Q: What chemical problem does this site pose for an antibody?

A: The target is an FtsK gamma domain-containing protein. The site mixes acidic helix surfaces with hydrophobic side chains and exposed loop backbone, so a binder has to cover greasy patches while satisfying the polar groups beside them.

Q: Here is the target sequence: MERCEPTALPELVVSFEDTSDADGSISNSNNGDSLFEQAASLAHSQKTLSVSLLQRRLRIGYPRAARLMDELEDEGIVGAGEPGKPRPVL

And here is the starting antibody Fv: VH: EVQLQQSGAELVRAGSSVKMSCKASGYTFTSSNFNWVKQRPGQGLEWIGYILLKYGYSKYNEKFKGKTTLTVDKSSSTAYMQLRSLTSEDSAVYFCARLHVSGPYFYFDYWGQGTTLTVSS VL: DISMTQGTSSLSARLGDRVTISCRASQDISNKLNWYQQKPDGTVSLLIYYASNLQSGVPSRFSGSGSGTDYSLTISTLEQEDIATYFCQQYIQLPYTFGGGTKLEIK

How should I read your answers?

A: Every structure and every verdict on binding comes from computation, not measurement. Antibody residues are labelled heavy or light, and numbering is sequential along each chain. Each candidate is compared with the baseline, the best design so far.

Q: I'm deciding whether to order heavy Leu52 to Phe. The leucine rests against target Phe36 and Glu75. Does this candidate bind better or worse?

A: Far worse; predicted binding drops sharply, and no reliable pose emerges. The rigid ring is probably too bulky for the space the leucine fills.

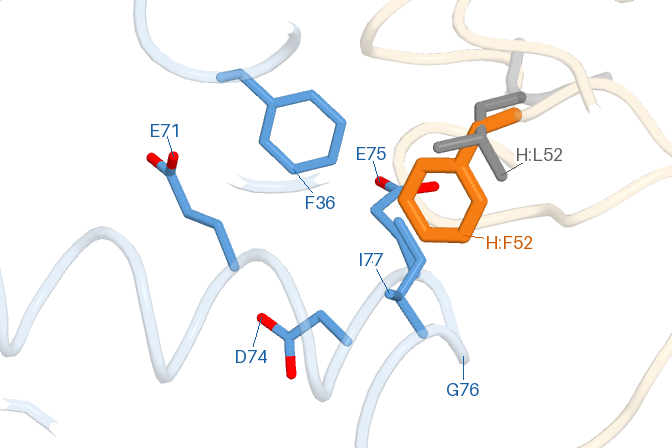
Heavy Leu52 to Phe is laid onto the earlier pose near target Phe36 and Glu75, with the old side chain gray, the new one orange and target residues blue. Here and below, any dashes link polar atoms that lie close in one sampled model; the discussion ignores those that don't recur across predictions.

Q: Heavy Asn33 hydrogen-bonds to the backbone of target Glu75. Does Asn33 to Gln make a stronger binder?

A: Yes, it is predicted to be stronger, and it becomes the baseline. Glutamine bonds to the same backbone, so the contacts alone don't explain the gain. Its extra methylene may allow a more comfortable geometry.

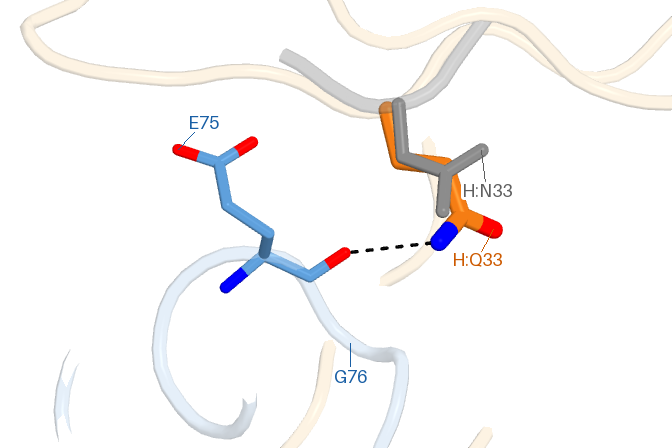
Heavy Asn33 to Gln is shown with target Glu75 and Gly76.

Q: I only have budget for improvements. Does heavy Leu52 to Phe qualify together with light Tyr91 to Leu? The old leucine meets target Phe36 and Glu75, while the tyrosine grazes target Leu90.

A: It doesn't; computed binding falls steeply, with no dependable pose. The phenylalanine is the likely cause, since it does the same alone.

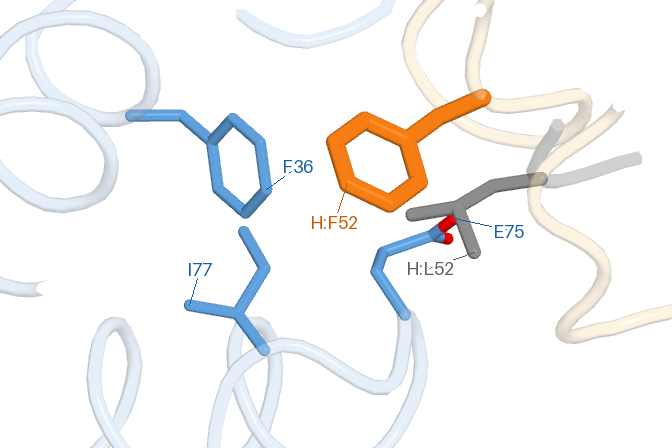
Heavy Leu52 to Phe appears beside target Phe36, Glu75 and Ile77.

Q: Suppose heavy Leu52 to Phe, at that same patch, comes with light Ile92 to Val, where the isoleucine just brushes target Leu90. Would that outcompete the baseline?

A: No, it is expected to lose badly, and its placement is again uncertain. Neither light-chain replacement rescues the phenylalanine, which suggests a strict limit on size or shape at heavy position 52.

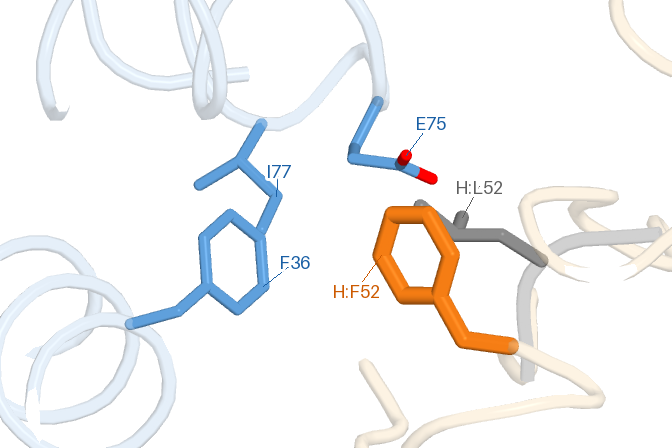
Target Phe36, Glu75 and Ile77 are drawn around heavy Leu52 to Phe.

Q: Heavy Phe106 lies against target Gly76, Gly79 and Leu90. Does Phe106 to Arg improve recognition when paired with light Ile92 to Val, at the fringe of target Leu90?

A: Yes, modelled recognition improves, and both replacements join the baseline. The arginine keeps contact with target Gly76 and Leu90 and hydrogen-bonds to the backbone of target Val78. The valine only skims target Val89 and Leu90. A long, positive donor plausibly suits this loop on an acidic target, but the pairing leaves the credit unassigned.

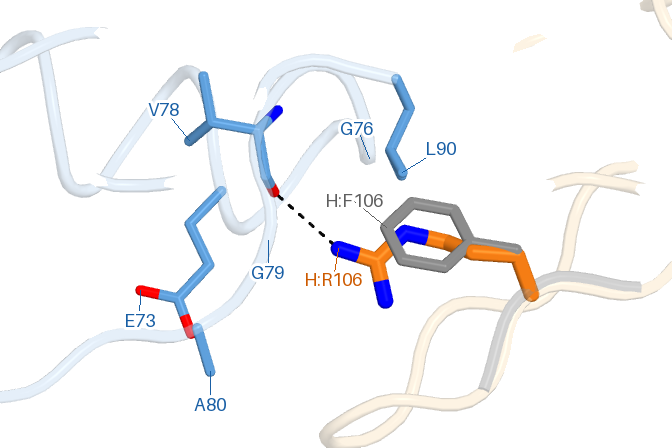
Heavy Phe106 to Arg is shown near target Gly76, Val78 and Leu90, with the old binder laid onto the new pose.

Q: Heavy Tyr50 hydrogen-bonds to target His44. If I order Tyr50 to Phe, should I expect better or worse binding?

A: Expect much worse. The ring now touches target Ile77, but without the hydroxyl it cannot make that bond. Heavy Ser31 and Ser32 also lose contacts with target Glu75, so the hydroxyl may help position the wider interface.

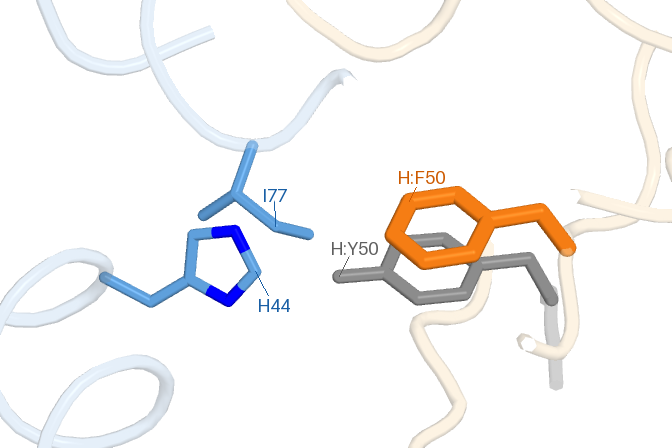
Heavy Tyr50 to Phe is drawn with target His44 and Ile77.

Q: Light Gln93 scarcely reaches target Leu90, while light Leu94 sits against it. Is a candidate with Gln93 to Trp and Leu94 to Tyr stronger?

A: No, it is predicted to be weaker. The tryptophan meets target Lys47, the tyrosine meets target His44 and Leu90, and the antibody shifts. Accommodating two large rings may cost more than their contacts return.

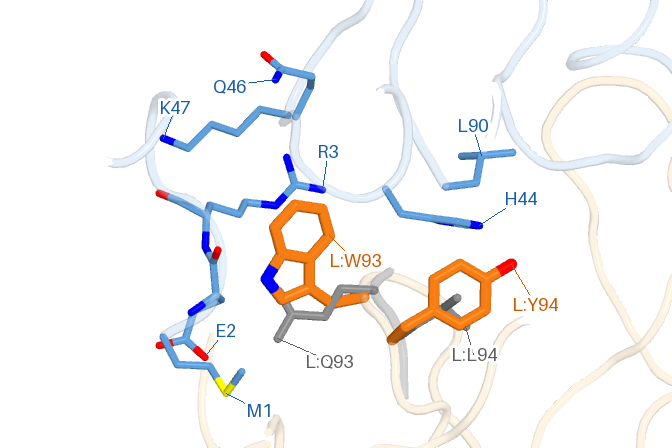
Light Gln93 to Trp and Leu94 to Tyr appear near target His44, Lys47 and Leu90, with the old binder laid onto the new pose.

Q: Heavy Leu53 has no consistent contact with the target. Does Leu53 to Val earn a place in my budget?

A: It doesn't; predicted binding goes far down, and no trustworthy pose remains. Direct contacts don't explain this. A shorter, beta-branched side chain might distort the loop carrying heavy Leu52 and Tyr55.

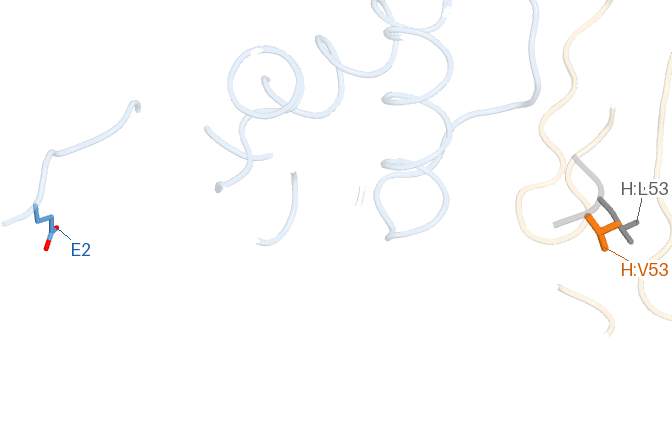
Heavy Leu53 to Val is shown with target Glu2.

Q: Heavy Tyr27 also lacks a lasting target contact. Would Tyr27 to Val outcompete the baseline?

A: Plausibly not; they look evenly matched in the predictions, so the baseline stays. The valine makes no regular contact either. The pose moves and light Leu94 leaves target Leu90, apparently at little net cost.

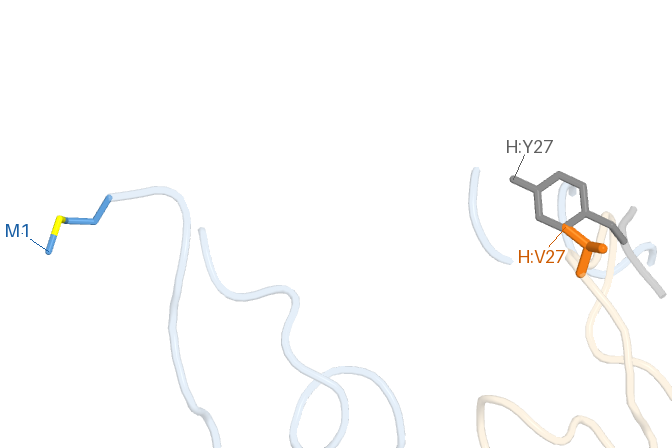
Heavy Tyr27 to Val is shown with target Met1.

Q: Heavy Ser31 nestles against target Glu75, hydrogen-bonding to its backbone and side chain. Does Ser31 to Asn improve recognition?

A: No, computed recognition worsens greatly. The asparagine bonds to the backbone of target Asp74 instead, and the pose changes. Serine's small size probably permits a close approach that the longer amide cannot reproduce.

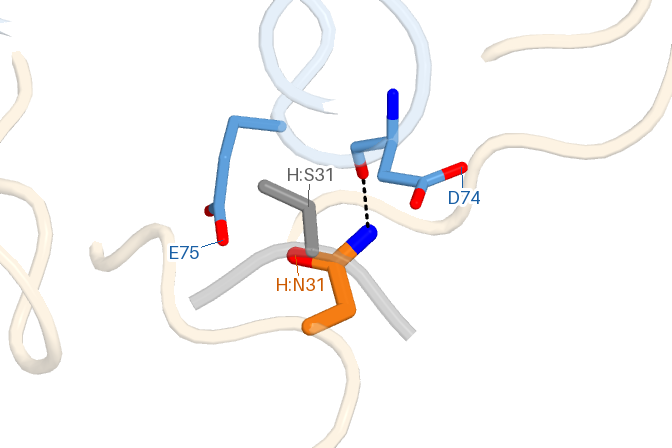
Heavy Ser31 to Asn appears beside target Asp74 and Glu75.

Q: Light Tyr96 makes no persistent target contact. Would an order for Tyr96 to Arg get me a better or worse binder?

A: A far better one, by prediction, and it becomes the baseline. The arginine hydrogen-bonds to the backbone of target Leu90. That residue ends the sequence shown, so attraction to a terminal carboxylate may contribute.

Elsewhere, heavy Tyr50 gains contact with target Ile77, light Lys32 meets target Leu90, and light Leu94 trades target Leu90 for His44. Heavy Ser31 gives up its bond to the backbone of target Glu75.

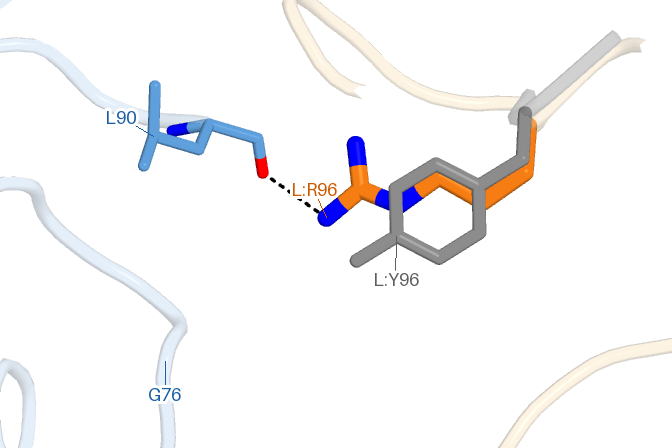
Light Tyr96 to Arg is drawn with target Gly76 and Leu90.

Q: Heavy Tyr57 lies along target Glu37, Ala40 and His44, and light Leu94 now touches that histidine too. Is heavy Tyr57 to Phe with light Leu94 to Ala stronger?

A: No, it is modelled as much weaker. The phenylalanine contacts target Ala40 and Ser41, and the alanine contacts target Leu90. Heavy Tyr50 loses target His44 and Ile77, while heavy Arg106 swaps target Gly76 for Gly79. A loosened hold on the histidine is a likely reason, though neither replacement can be blamed alone.

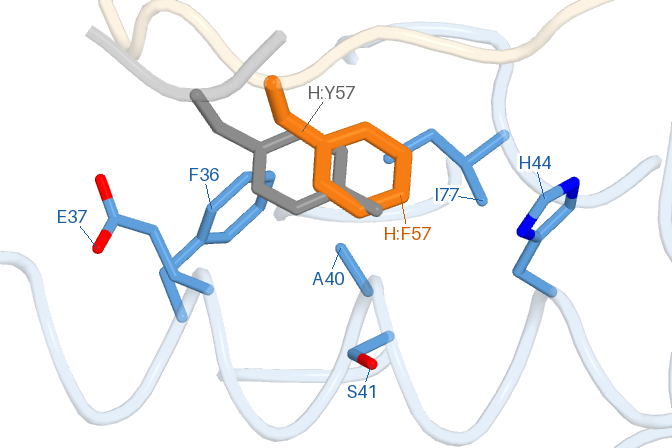
Heavy Tyr57 to Phe is shown with target Glu37, Ala40, Ser41 and His44.

Q: With heavy Tyr57 still along target Glu37, Ala40 and His44, does Tyr57 to Asp qualify for my budget?

A: It doesn't; predicted binding plunges. The aspartate touches target Ala40 but puts a negative charge near target Glu37. Heavy Tyr50, heavy Arg106 and light Lys32 also lose contacts. Repulsion probably compounds the loss of the ring.

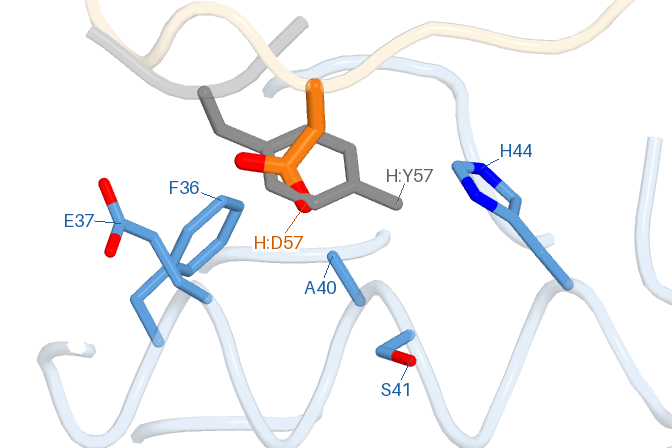
Heavy Tyr57 to Asp appears near target Glu37, Ala40 and His44.

Q: Heavy Gln33 bonds to the backbone of target Glu75, and light Lys32 leans on target Leu90. Would heavy Gln33 to Asn with light Lys32 to Thr outcompete the baseline?

A: No, the prediction is that it would lose. The asparagine keeps the backbone bond, but the threonine has no stable contact. Heavy Ser32 loses its bonds to target Glu75 and light Leu94 leaves target His44, although heavy Tyr55 gains a bond to target Glu71. This fits the earlier preference for glutamine, but the threonine may also contribute.

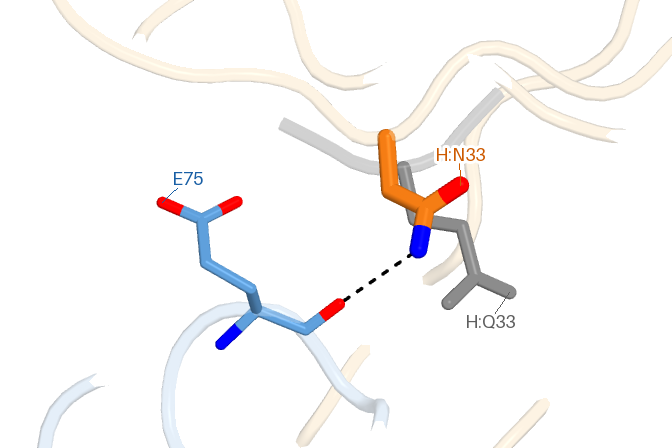
Heavy Gln33 to Asn is drawn beside target Glu75.

Q: Heavy Thr30 grazes target Asp74, while heavy Tyr57 covers target Glu37, Ala40 and His44. Do Thr30 to Ser and Tyr57 to Glu together improve recognition?

A: No, modelled recognition is far poorer. The serine has no regular contact, and the glutamate only brushes the tyrosine's former partners. The antibody shifts, losing the bonds from heavy Ser32 to target Glu75 and from heavy Tyr50 to target His44. Another acid near target Glu37 is the likelier culprit, though it isn't isolated here.

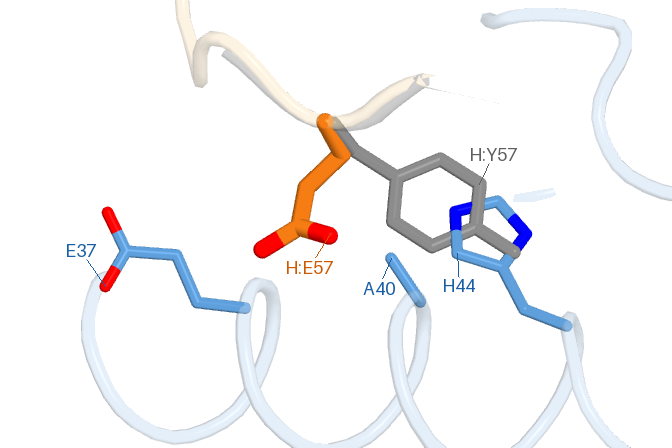
Heavy Tyr57 to Glu is shown near target Glu37, Ala40 and His44, with the old binder laid onto the new pose.

Q: Light Tyr91 skims target Leu90, and light Leu94 rests on target His44. I'm considering ordering Tyr91 to Leu with Leu94 to Met. Better or worse?

A: Neither; predicted binding is about the same, and the baseline stands. The pose moves, but each new side chain keeps its predecessor's contact. These positions seem to tolerate some hydrophobic exchanges.

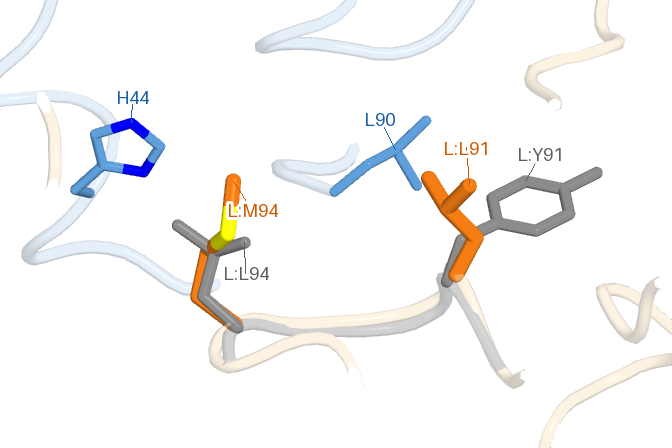
Light Tyr91 to Leu and Leu94 to Met appear with target His44 and Leu90, with the old binder laid onto the new pose.

Q: What about light Tyr91 to Asp, at that same glancing contact with target Leu90? Is it stronger?

A: No, it is computed to be weaker. The aspartate still grazes target Leu90, and light Leu94 regains that residue, but heavy Arg106 and light Lys32 lose it. Heavy Arg106 also loses its bond to target Val78. The new negative charge may draw these positive side chains away from the target.

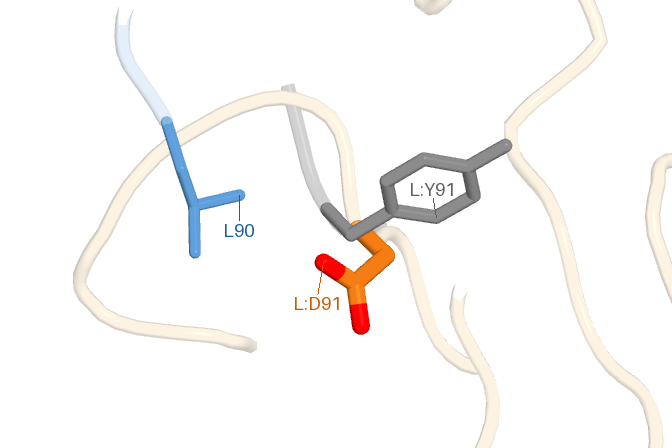
Light Tyr91 to Asp is drawn with target Leu90.

Q: Heavy Arg106 touches target Gly76 and Leu90 and bonds to the backbone of target Val78. Does Arg106 to Met qualify as an improvement worth paying for?

A: It doesn't; predicted binding is flat, so the arginine stays. Methionine keeps only the contact with target Gly76, so the contacts don't explain the tie. Neither the charge nor the hydrogen bond appears essential. A flexible, unbranched side chain may be what matters.

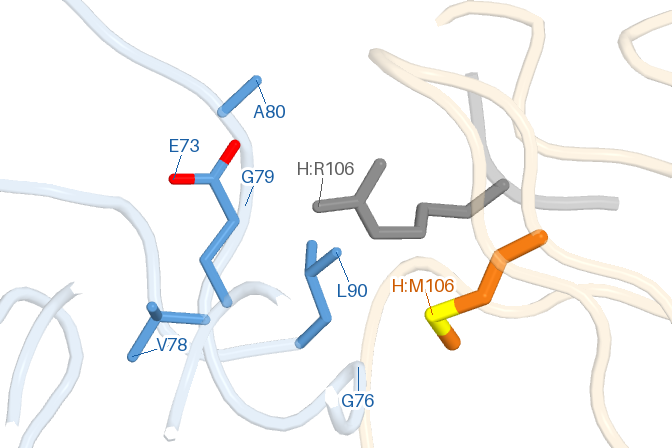
Heavy Arg106 to Met is shown near target Gly76, Val78 and Leu90.

Q: Which design comes out best overall?

A: The one carrying heavy Asn33 to Gln, heavy Phe106 to Arg, light Ile92 to Val and light Tyr96 to Arg. It is predicted to bind far better than the start, with a confidently modelled interface.

Its sequence is: VH: EVQLQQSGAELVRAGSSVKMSCKASGYTFTSSQFNWVKQRPGQGLEWIGYILLKYGYSKYNEKFKGKTTLTVDKSSSTAYMQLRSLTSEDSAVYFCARLHVSGPYRYFDYWGQGTTLTVSS VL: DISMTQGTSSLSARLGDRVTISCRASQDISNKLNWYQQKPDGTVSLLIYYASNLQSGVPSRFSGSGSGTDYSLTISTLEQEDIATYFCQQYVQLPRTFGGGTKLEIK

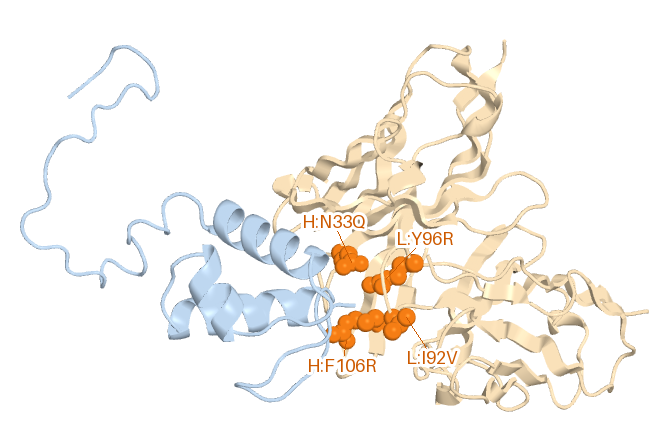
The whole final complex shows the target in pale blue and the binder in pale orange, with side chains that differ from the start as orange spheres.

Q: So what does this target want from a binder?

A: Along the helices, the predictions favor close-fitting heavy-chain residues. Small heavy Ser31 and the hydrogen-bonding heavy Ser32 and Gln33 gather around target Glu75, while heavy Leu52 and Tyr55 cover it and target Phe36. Heavy Tyr50 offers its hydroxyl to target His44, which heavy Tyr57, heavy Lys59 and light Leu94 also touch.

At the loops, they favor arginine at light position 96, reaching the backbone of target Leu90, with light Lys32 alongside. Heavy position 106 accepts flexible arginine or methionine against target Gly76.

They disfavor phenylalanine at heavy position 50 or 52, asparagine at heavy position 31, acids at heavy position 57 or light position 91, and paired large rings at light positions 93 and 94. They also favor keeping heavy Leu53 over valine, even though it makes no lasting contact with the target.